A phenylalanine on a helix of bacterial acylphosphatase sits amid the surface that this nanobody is modelled to cover. The site spans two helices, a proline-containing loop and a neighbouring strand. All structures and outcomes described here come from computation, and none has been measured in the laboratory.

Target: MADREAHVIVSGRVQGVWFRASTKEAADRVGARGWVRNLPDGRVEALIQGSEEQVRAVIDFMKVGPPGARVEDIQVVWKEPDQVYDSFSITYA

Starting nanobody: QVQLQESGGGLVQAGDSLRLSCTTSGSISSILATGWFRQAPGEEREFGASIFKIGLTFYADSVKGRFTISRDNAKNTVYLQMNSLKAEDTAVYYCAASTGISTYTVEQTDYWGQGTQVTVSS

Computed backbone of the complex, before any changes:
């Protein structure tokens, strides 16, 4: 019933390794919504909406990342959605 | 806390197929991705293929199109179907698992199997 939302930041070798594209594929596979983007400081940021199960599934993927990635840290903040997304997209600032 | 056991290696001829198995036990609920690395004689251990809990798969360019990774959750087993084998596929194949913040490098992989030898003769 109620959607959940997580704000996620990953650090490490996470840009230039298809991280955003892989995250979108993971999100689309489980039906999660939101966005993912590169940050200027080299980190990757995502906002993930869906059921708790859907959101956790995308977070679990981001803890590992695609081949070539080296995830060194992940920060997750759960919050109440105040905007509804209908798809998962790659964005830029 | 996680044990990985490979099986299915052996000696085959170029062009043959072979299926490797990796059975996991222990704290398996913590596994986020399982995969295969390989190490040819005199080479560094290199990534081959991986499969995530959600079914997403990745392959090294050198095996893409010839190898297929799959999972049987009822048996806690991940398979590597290797088709159209070549002499350069000769290596020790290691099952590998990630339970958290790690990458597909040897130094970042959380658990390893003991390895199974695959030898492809011409």
């Amino acid at each position: 019933m109620a959607d959940r939302e997580a704000h996620v930041i990953v650090s490490g070798r996470v840009q230039g390794v298809w991280f955003r594209a892989s995250t979108k594929e993971a999100a689309d596979r489980v039906g999660a919504r939101g966005w993912v983007r590169n940050l200027p400081d080299g980190r990757v940021e995502a906002l993930i909406q869906g059921s708790e199960e859907q959101v956790r599934a995308v977070i679990d993927f981001m803890k590992v990342g695609p081949p070539g990635a080296r995830v060194e840290d992940i920060q997750v903040v759960w919050k109440e959605p105040d905007q509804v997304y209908d798809s998962f997209s790659i964005t830029y600032a | 806390q996680v044990q990985l056991q490979e099986s299915g290696g052996g000696l085959v001829q170029a062009g043959d197929s072979l299926r490797l198995s990796c059975t996991t036990s222990g704290s398996i609920s913590s596994i986020l991705a399982t995969g295969w690395f390989r190490q040819a004689p005199g080479e560094e251990r290199e990534f081959g293929a991986s499969i995530f809990k959600i079914g997403l798969t990745f392959y090294a360019d050198s095996v893409k199109g010839r190898f297929t990774i799959s999972r049987d959750n009822a048996k806690n087993t991940v398979y590597l179907q290797m088709n159209s084998l070549k002499a350069e596929d000769t290596a020790v194949y290691y099952c590998a698992a990630s339970t958290g913040i790690s990458t597909y490098t040897v130094e970042q992989t959380d658990y390893w199997g003991q390895g199974t030898q695959v030898t492809v003769s011409s």

Residues are numbered sequentially along each chain, without an antibody numbering scheme. Initially, the binder's CDR2 lies across the target's helices around Phe61, CDR1 meets Asp60, Lys63 and Val64, and CDR3 reaches the strand at Val71. Framework Phe47 rests on the target's Pro67. Each design is made from, and compared with, the parent, meaning the best design up to that point.

The CDR3 swap T103I is predicted to impair binding severely. The parent's Thr103 lies against the target's Arg70, whereas the variant has no reliable placement on the target. Isoleucine removes a hydroxyl and adds hydrophobic bulk, but the contacts do not explain so large an effect.

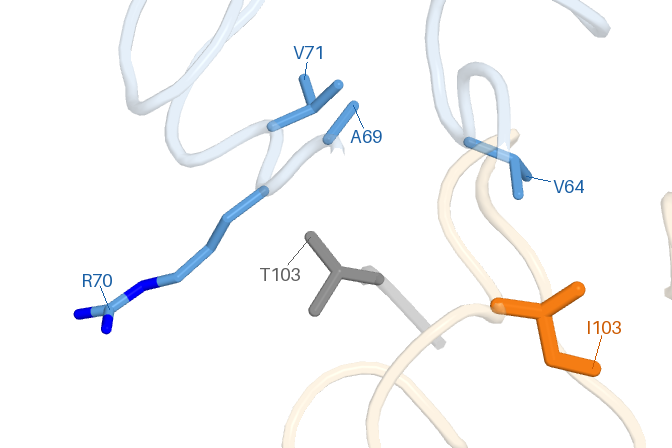
T103I overlaid on the parent's pose near Arg70 and Val71, with the old side chain gray, the new one orange and target residues blue. These views use one predicted model apiece and draw its polar contacts as dashes; only those that persist from model to model count as bonds in the text.

With I54A and L56Y in CDR2, predicted affinity falls sharply and the binding pose becomes uncertain. In the parent, Ile54 covers the target's Ala26, Arg29, Val30 and Ala57, while Leu56 meets Glu25, Ala26 and Phe61. Alanine could leave a gap and tyrosine could crowd the helix, though their effects cannot be separated.

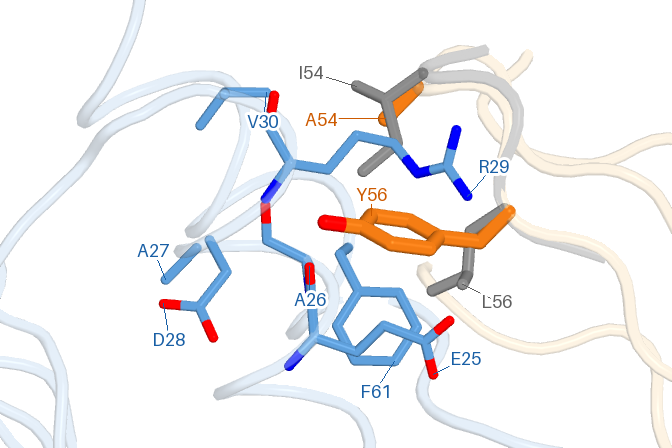
I54A and L56Y overlaid on the parent's pose beside Ala26, Arg29, Val30 and Phe61.

The design combining F52G in CDR2 with G100S in CDR3 underperforms badly in silico, yielding no dependable complex. Glycine deletes the ring that the binder sets against the target's Phe61 and Val64, a plausible loss of hydrophobic burial. Serine may also contribute by adding a side chain where Gly100 grazes the target's Lys63 and Val64.

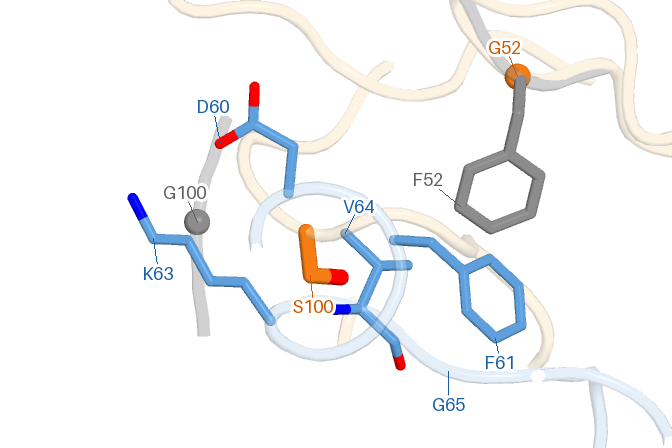
F52G and G100S overlaid on the parent's pose near Phe61, Lys63 and Val64.

I101F, in CDR3, leaves predicted binding essentially unchanged. Ile101 touches the target's Val71, Glu72 and Ile74; phenylalanine keeps Val71 and Ile74 and trades Glu72 for Lys63 and Asp73. This spot appears to accommodate a larger hydrophobic group without benefit, and the parent is retained.

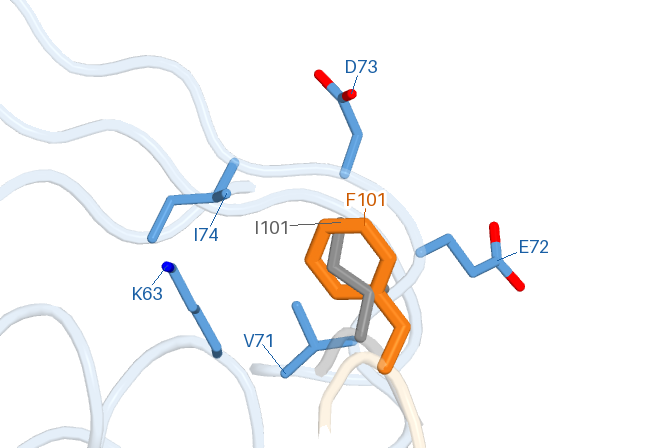
I101F among Lys63, Val71, Glu72, Asp73 and Ile74.

Together, L32F, I101V and T103I are predicted to destabilize the complex greatly. They enlarge the CDR1 leucine that meets the target's Asp60, Lys63 and Val64, shorten the side chain on its strand, and alter the Arg70 contact. No clear pose emerges. Since T103I alone has a similar effect, little can be inferred about the other two.

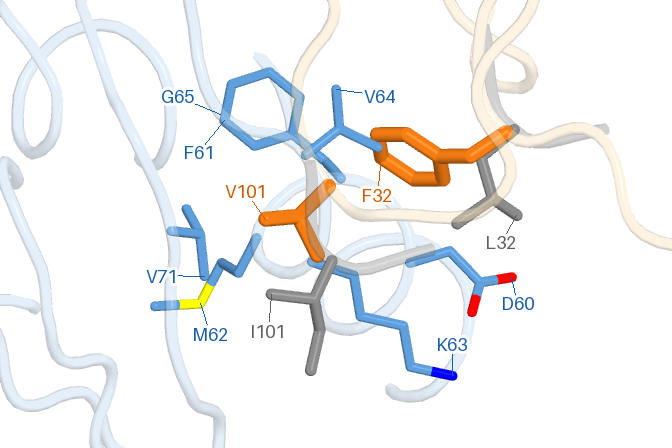
L32F and I101V overlaid on the parent's pose near Asp60, Lys63, Val64 and Val71.

Predicted binding is weaker with L32V alone. Leucine rests on the target's Asp60, Lys63 and Val64, but the shorter valine only brushes Asp60 and Val64. The binder's Ile54 also loses Arg29, and its Ile101 loses Glu72. Poorer coverage of this helix end seems to loosen the wider interface.

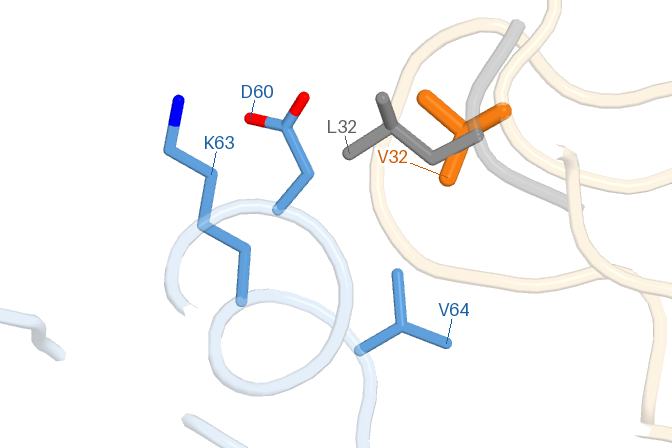
L32V beside Asp60, Lys63 and Val64.

The CDR2 pair F52L and G55I lowers predicted affinity steeply, and the nanobody finds no well-defined position. Leucine stays hydrophobic but lacks the flat ring that covers the target's Phe61 and Val64. Isoleucine puts a branched side chain where Gly55 skims the target's Arg29, and could strain the loop. Either may be responsible.

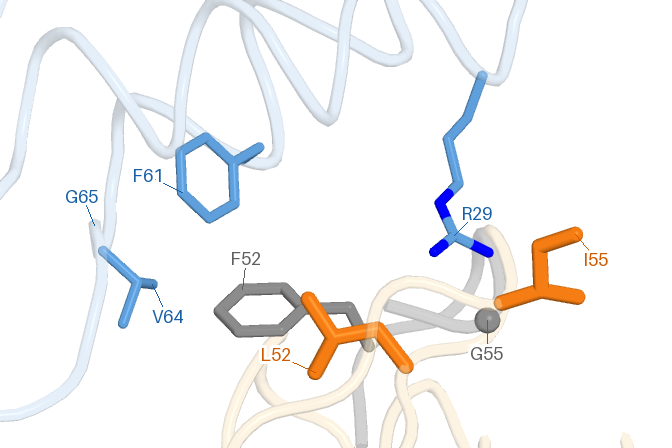
F52L and G55I near Arg29, Phe61 and Val64.

L56Y with G100D is predicted to impair binding heavily, again leaving the pose unresolved. Tyrosine may be too large for Leu56's place against the target's Glu25, Ala26 and Phe61. Aspartate brings charge close to the target's Lys63, but also to the nonpolar Val64, so tyrosine cannot be blamed alone.

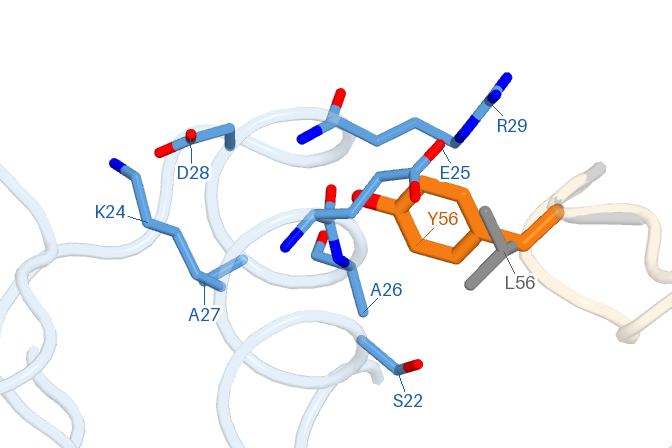
L56Y overlaid on the parent's pose along the helix bearing Glu25, Ala26 and Arg29.

Predicted binding is much weaker for F52M plus I54V, and no trustworthy pose results. Methionine offers a flexible chain in place of the ring on the target's Phe61 and Val64, while valine shortens the reach toward Ala26, Arg29, Val30 and Ala57. Both preserve hydrophobicity, which suggests that CDR2 also depends on shape.

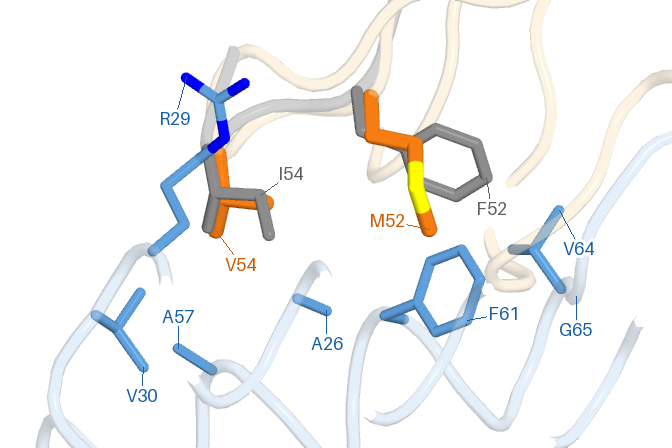
F52M and I54V overlaid on the parent's pose near Ala26, Val30, Phe61 and Val64.

A design carrying L56Y, S102A and Y104E underperforms by a wide margin in silico and lacks a credible pose. Besides enlarging Leu56, it removes a CDR3 hydroxyl at the fringe of the target's Lys63, Val64 and Val71. It also replaces the ring lying on the target's Val64, Pro66 and Pro67 with a carboxylate, probably a poor partner for that nonpolar patch.

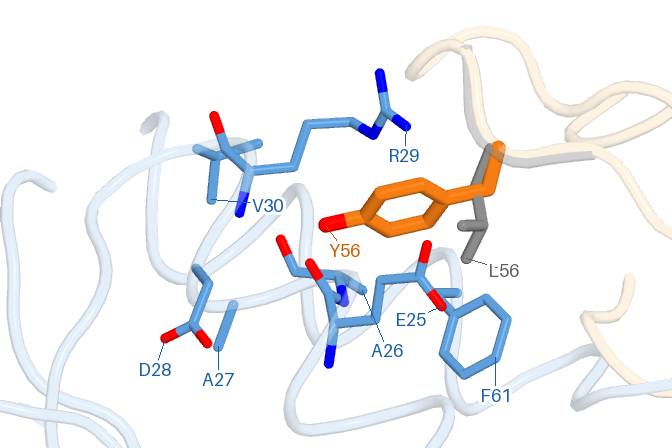
L56Y overlaid on the parent's pose beside Glu25, Ala26, Arg29 and Phe61.

L32E, F58N and I101L, one in each CDR, are predicted to destabilize the complex severely. Glutamate places negative charge by the target's Asp60, asparagine gives up a ring spanning Ser22, Phe61, Pro66 and Pro67, and leucine reshapes the strand contact. Repulsion and lost burial are both plausible, but no firm pose is available to check them.

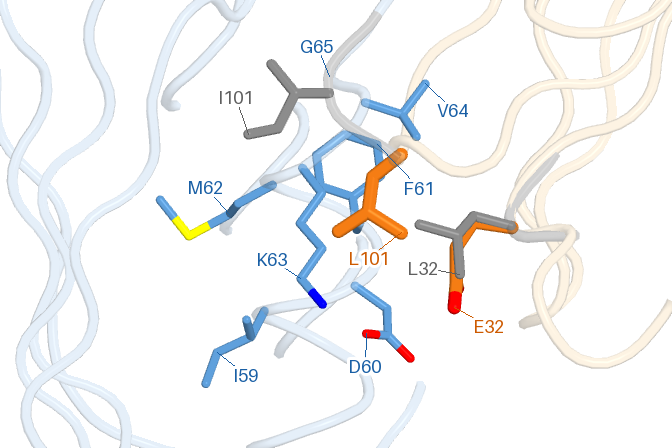
L32E and I101L overlaid on the parent's pose near Asp60, Lys63 and Val64.

When T103I is paired with V106G, predicted affinity rises sharply, and this design becomes the parent. Position 103 gives up the target's Arg70 without gaining a steady partner, and position 106 has none before or after, so these contacts do not explain the gain. Given the outcome of T103I alone, glycine makes the difference, perhaps by letting CDR3 adopt another shape. V106G is not tested by itself.

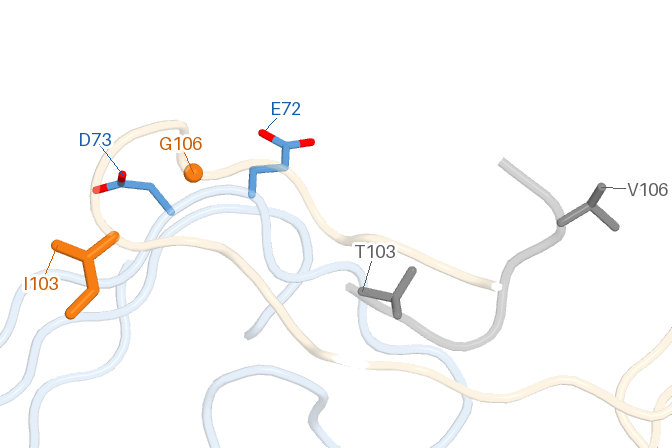
T103I and V106G near Glu72 and Asp73, with the old binder overlaid on the new pose.

The CDR2 swap K53R performs about as well as the parent in silico. Lysine has no persistent target contact, whereas arginine forms a salt bridge with the target's Asp60. The cost of displacing water and ordering a long side chain may offset that attraction. The swap is not kept.

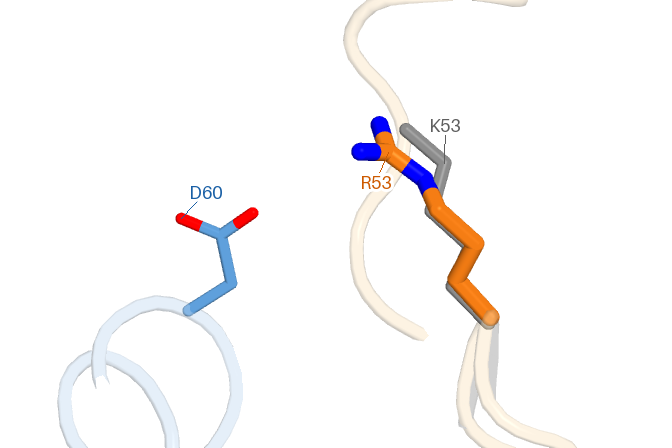
K53R beside Asp60.

Combining L32V, F52I and G55D makes predicted binding far weaker, with no convincing pose. Valine repeats the shortening at the target's Asp60, Lys63 and Val64, and isoleucine removes the ring from Phe61 and Val64. Aspartate could in principle pair with the target's nearby Arg29, but any such benefit fails to rescue the design.

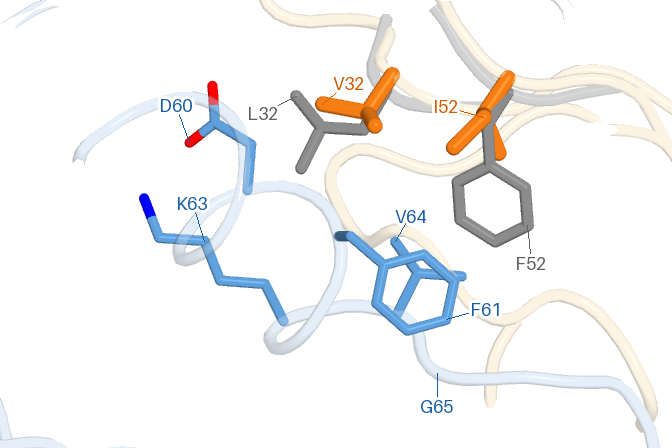
L32V and F52I overlaid on the parent's pose near Asp60, Phe61, Lys63 and Val64.

L32F with I101V is predicted to impair binding substantially. Despite its size, Phe32 keeps only the target's Asp60, losing Lys63 and Val64. Val101 leaves the target's Val71 and Glu72 and merely grazes Val64, while the binder's Ile54 loses Arg29. Reduced packing on both helix and strand is the likely cause.

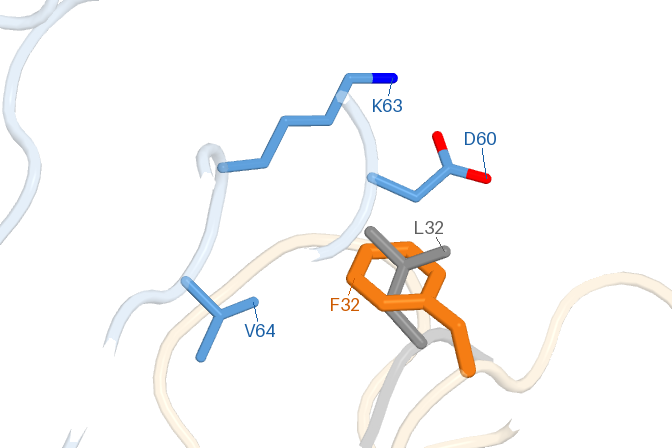
L32F beside Asp60, Lys63 and Val64.

The CDR1 swap S30G outperforms the parent in silico and is carried forward. Neither serine nor glycine holds a steady contact with the target. However, the binder's Ile101 gains a backbone-to-backbone hydrogen bond with the target's Lys63 and now packs against Lys63 and Asp73. Added flexibility in CDR1 may allow CDR3 to settle more closely.

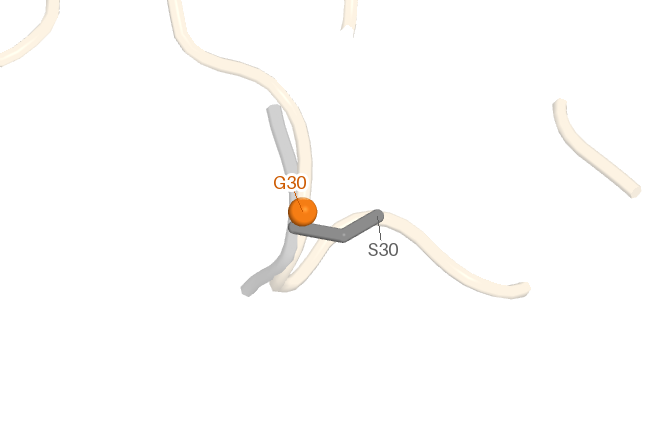
S30G, with no target residue close enough to be drawn.

Jointly, L32N, S98F and S102D are predicted to stabilize the complex, and all pass into the new parent. Asn32 keeps the target's Asp60 but releases Lys63 and Val64. In CDR3, Phe98 packs against Val64, which serine only brushed, while position 102 remains without a steady partner. The binder's Ile103 moves from Ile74 to Lys63 and Val76, and its Gln108 gains a hydrogen bond to the Val71 backbone. Phe98 may take over the coverage of Val64 from Leu32, although no swap is isolated.

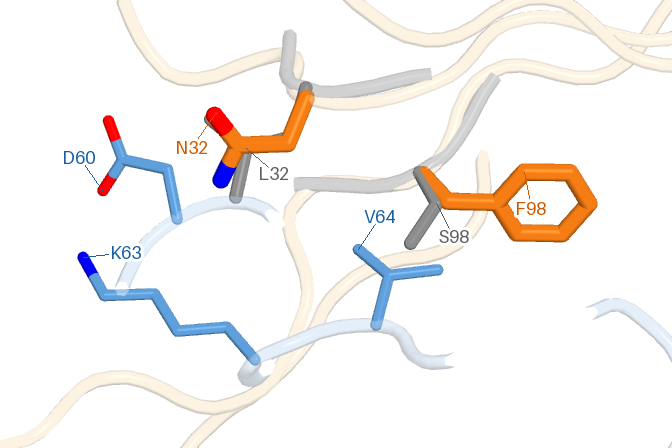
L32N and S98F around Asp60, Lys63 and Val64.

Predicted affinity falls with L56N, so leucine stays. Asparagine abandons the target's Glu25, Ala26 and Phe61 and lies against Arg29 instead. The binder's Lys53 gains a salt bridge with Asp60 and its Ile54 reaches Ala57, but these do not compensate. A polar amide apparently cannot replace leucine's nonpolar contact between the helices.

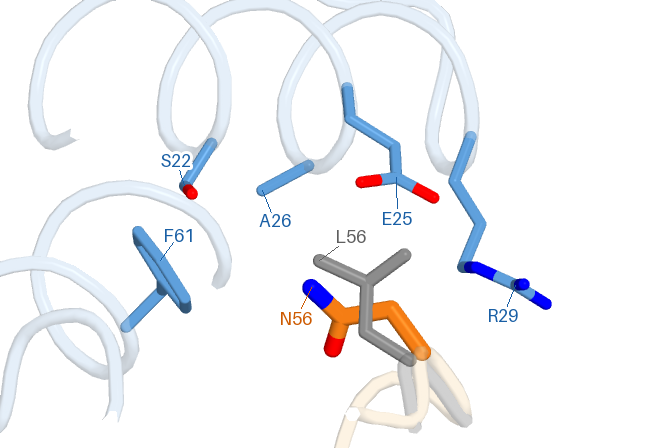
L56N among Glu25, Ala26, Arg29 and Phe61.

The best design overall carries S30G, L32N, S98F, S102D, T103I and V106G. Its predicted binding is far stronger than that of the starting nanobody, and its interface is modelled with confidence.

Final nanobody: QVQLQESGGGLVQAGDSLRLSCTTSGSISGINATGWFRQAPGEEREFGASIFKIGLTFYADSVKGRFTISRDNAKNTVYLQMNSLKAEDTAVYYCAAFTGIDIYTGEQTDYWGQGTQVTVSS

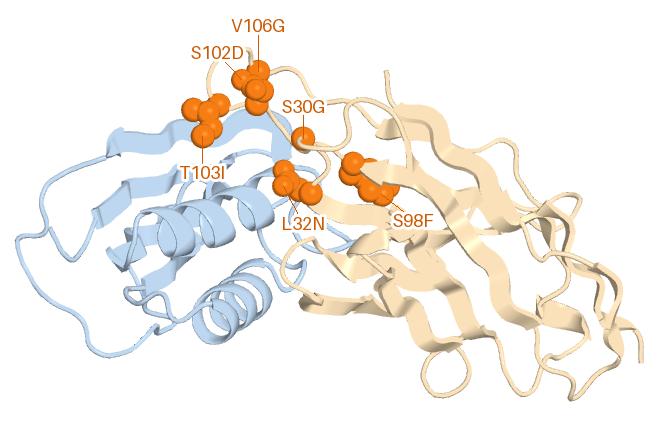
The final complex, with the target pale blue, the binder pale orange and side chains that differ from the start as orange spheres.

For this target, the predictions favor a closely fitted hydrophobic CDR2: aromatic Phe52 and Phe58 around the target's Phe61, with aliphatic Ile54 and Leu56 over Ala26, and framework Phe47 on Pro67. Leu56 has the most direct support, since the other CDR2 residues in this group change only in combination and Phe47 is never varied. The target's Val64 appears to want further nonpolar cover, supplied by either Leu32 or Phe98. Along the target's strand, the models favor a sizeable hydrophobic residue at binder position 101, supported by Ile103 and by hydrogen bonds from Ile101 and Gln108 to the target's backbone. Glycine at binder positions 30 and 106 accompanies predicted gains without steady contact of its own.

The predictions disfavor designs that remove the CDR2 rings, shrink Ile54, put tyrosine or asparagine at position 56, replace Gly55 or Gly100, or introduce Ile103 without Gly106, though many of these swaps are seen only alongside others. A salt bridge to the target's Asp60 brings no evident predicted gain and is no substitute for nonpolar packing.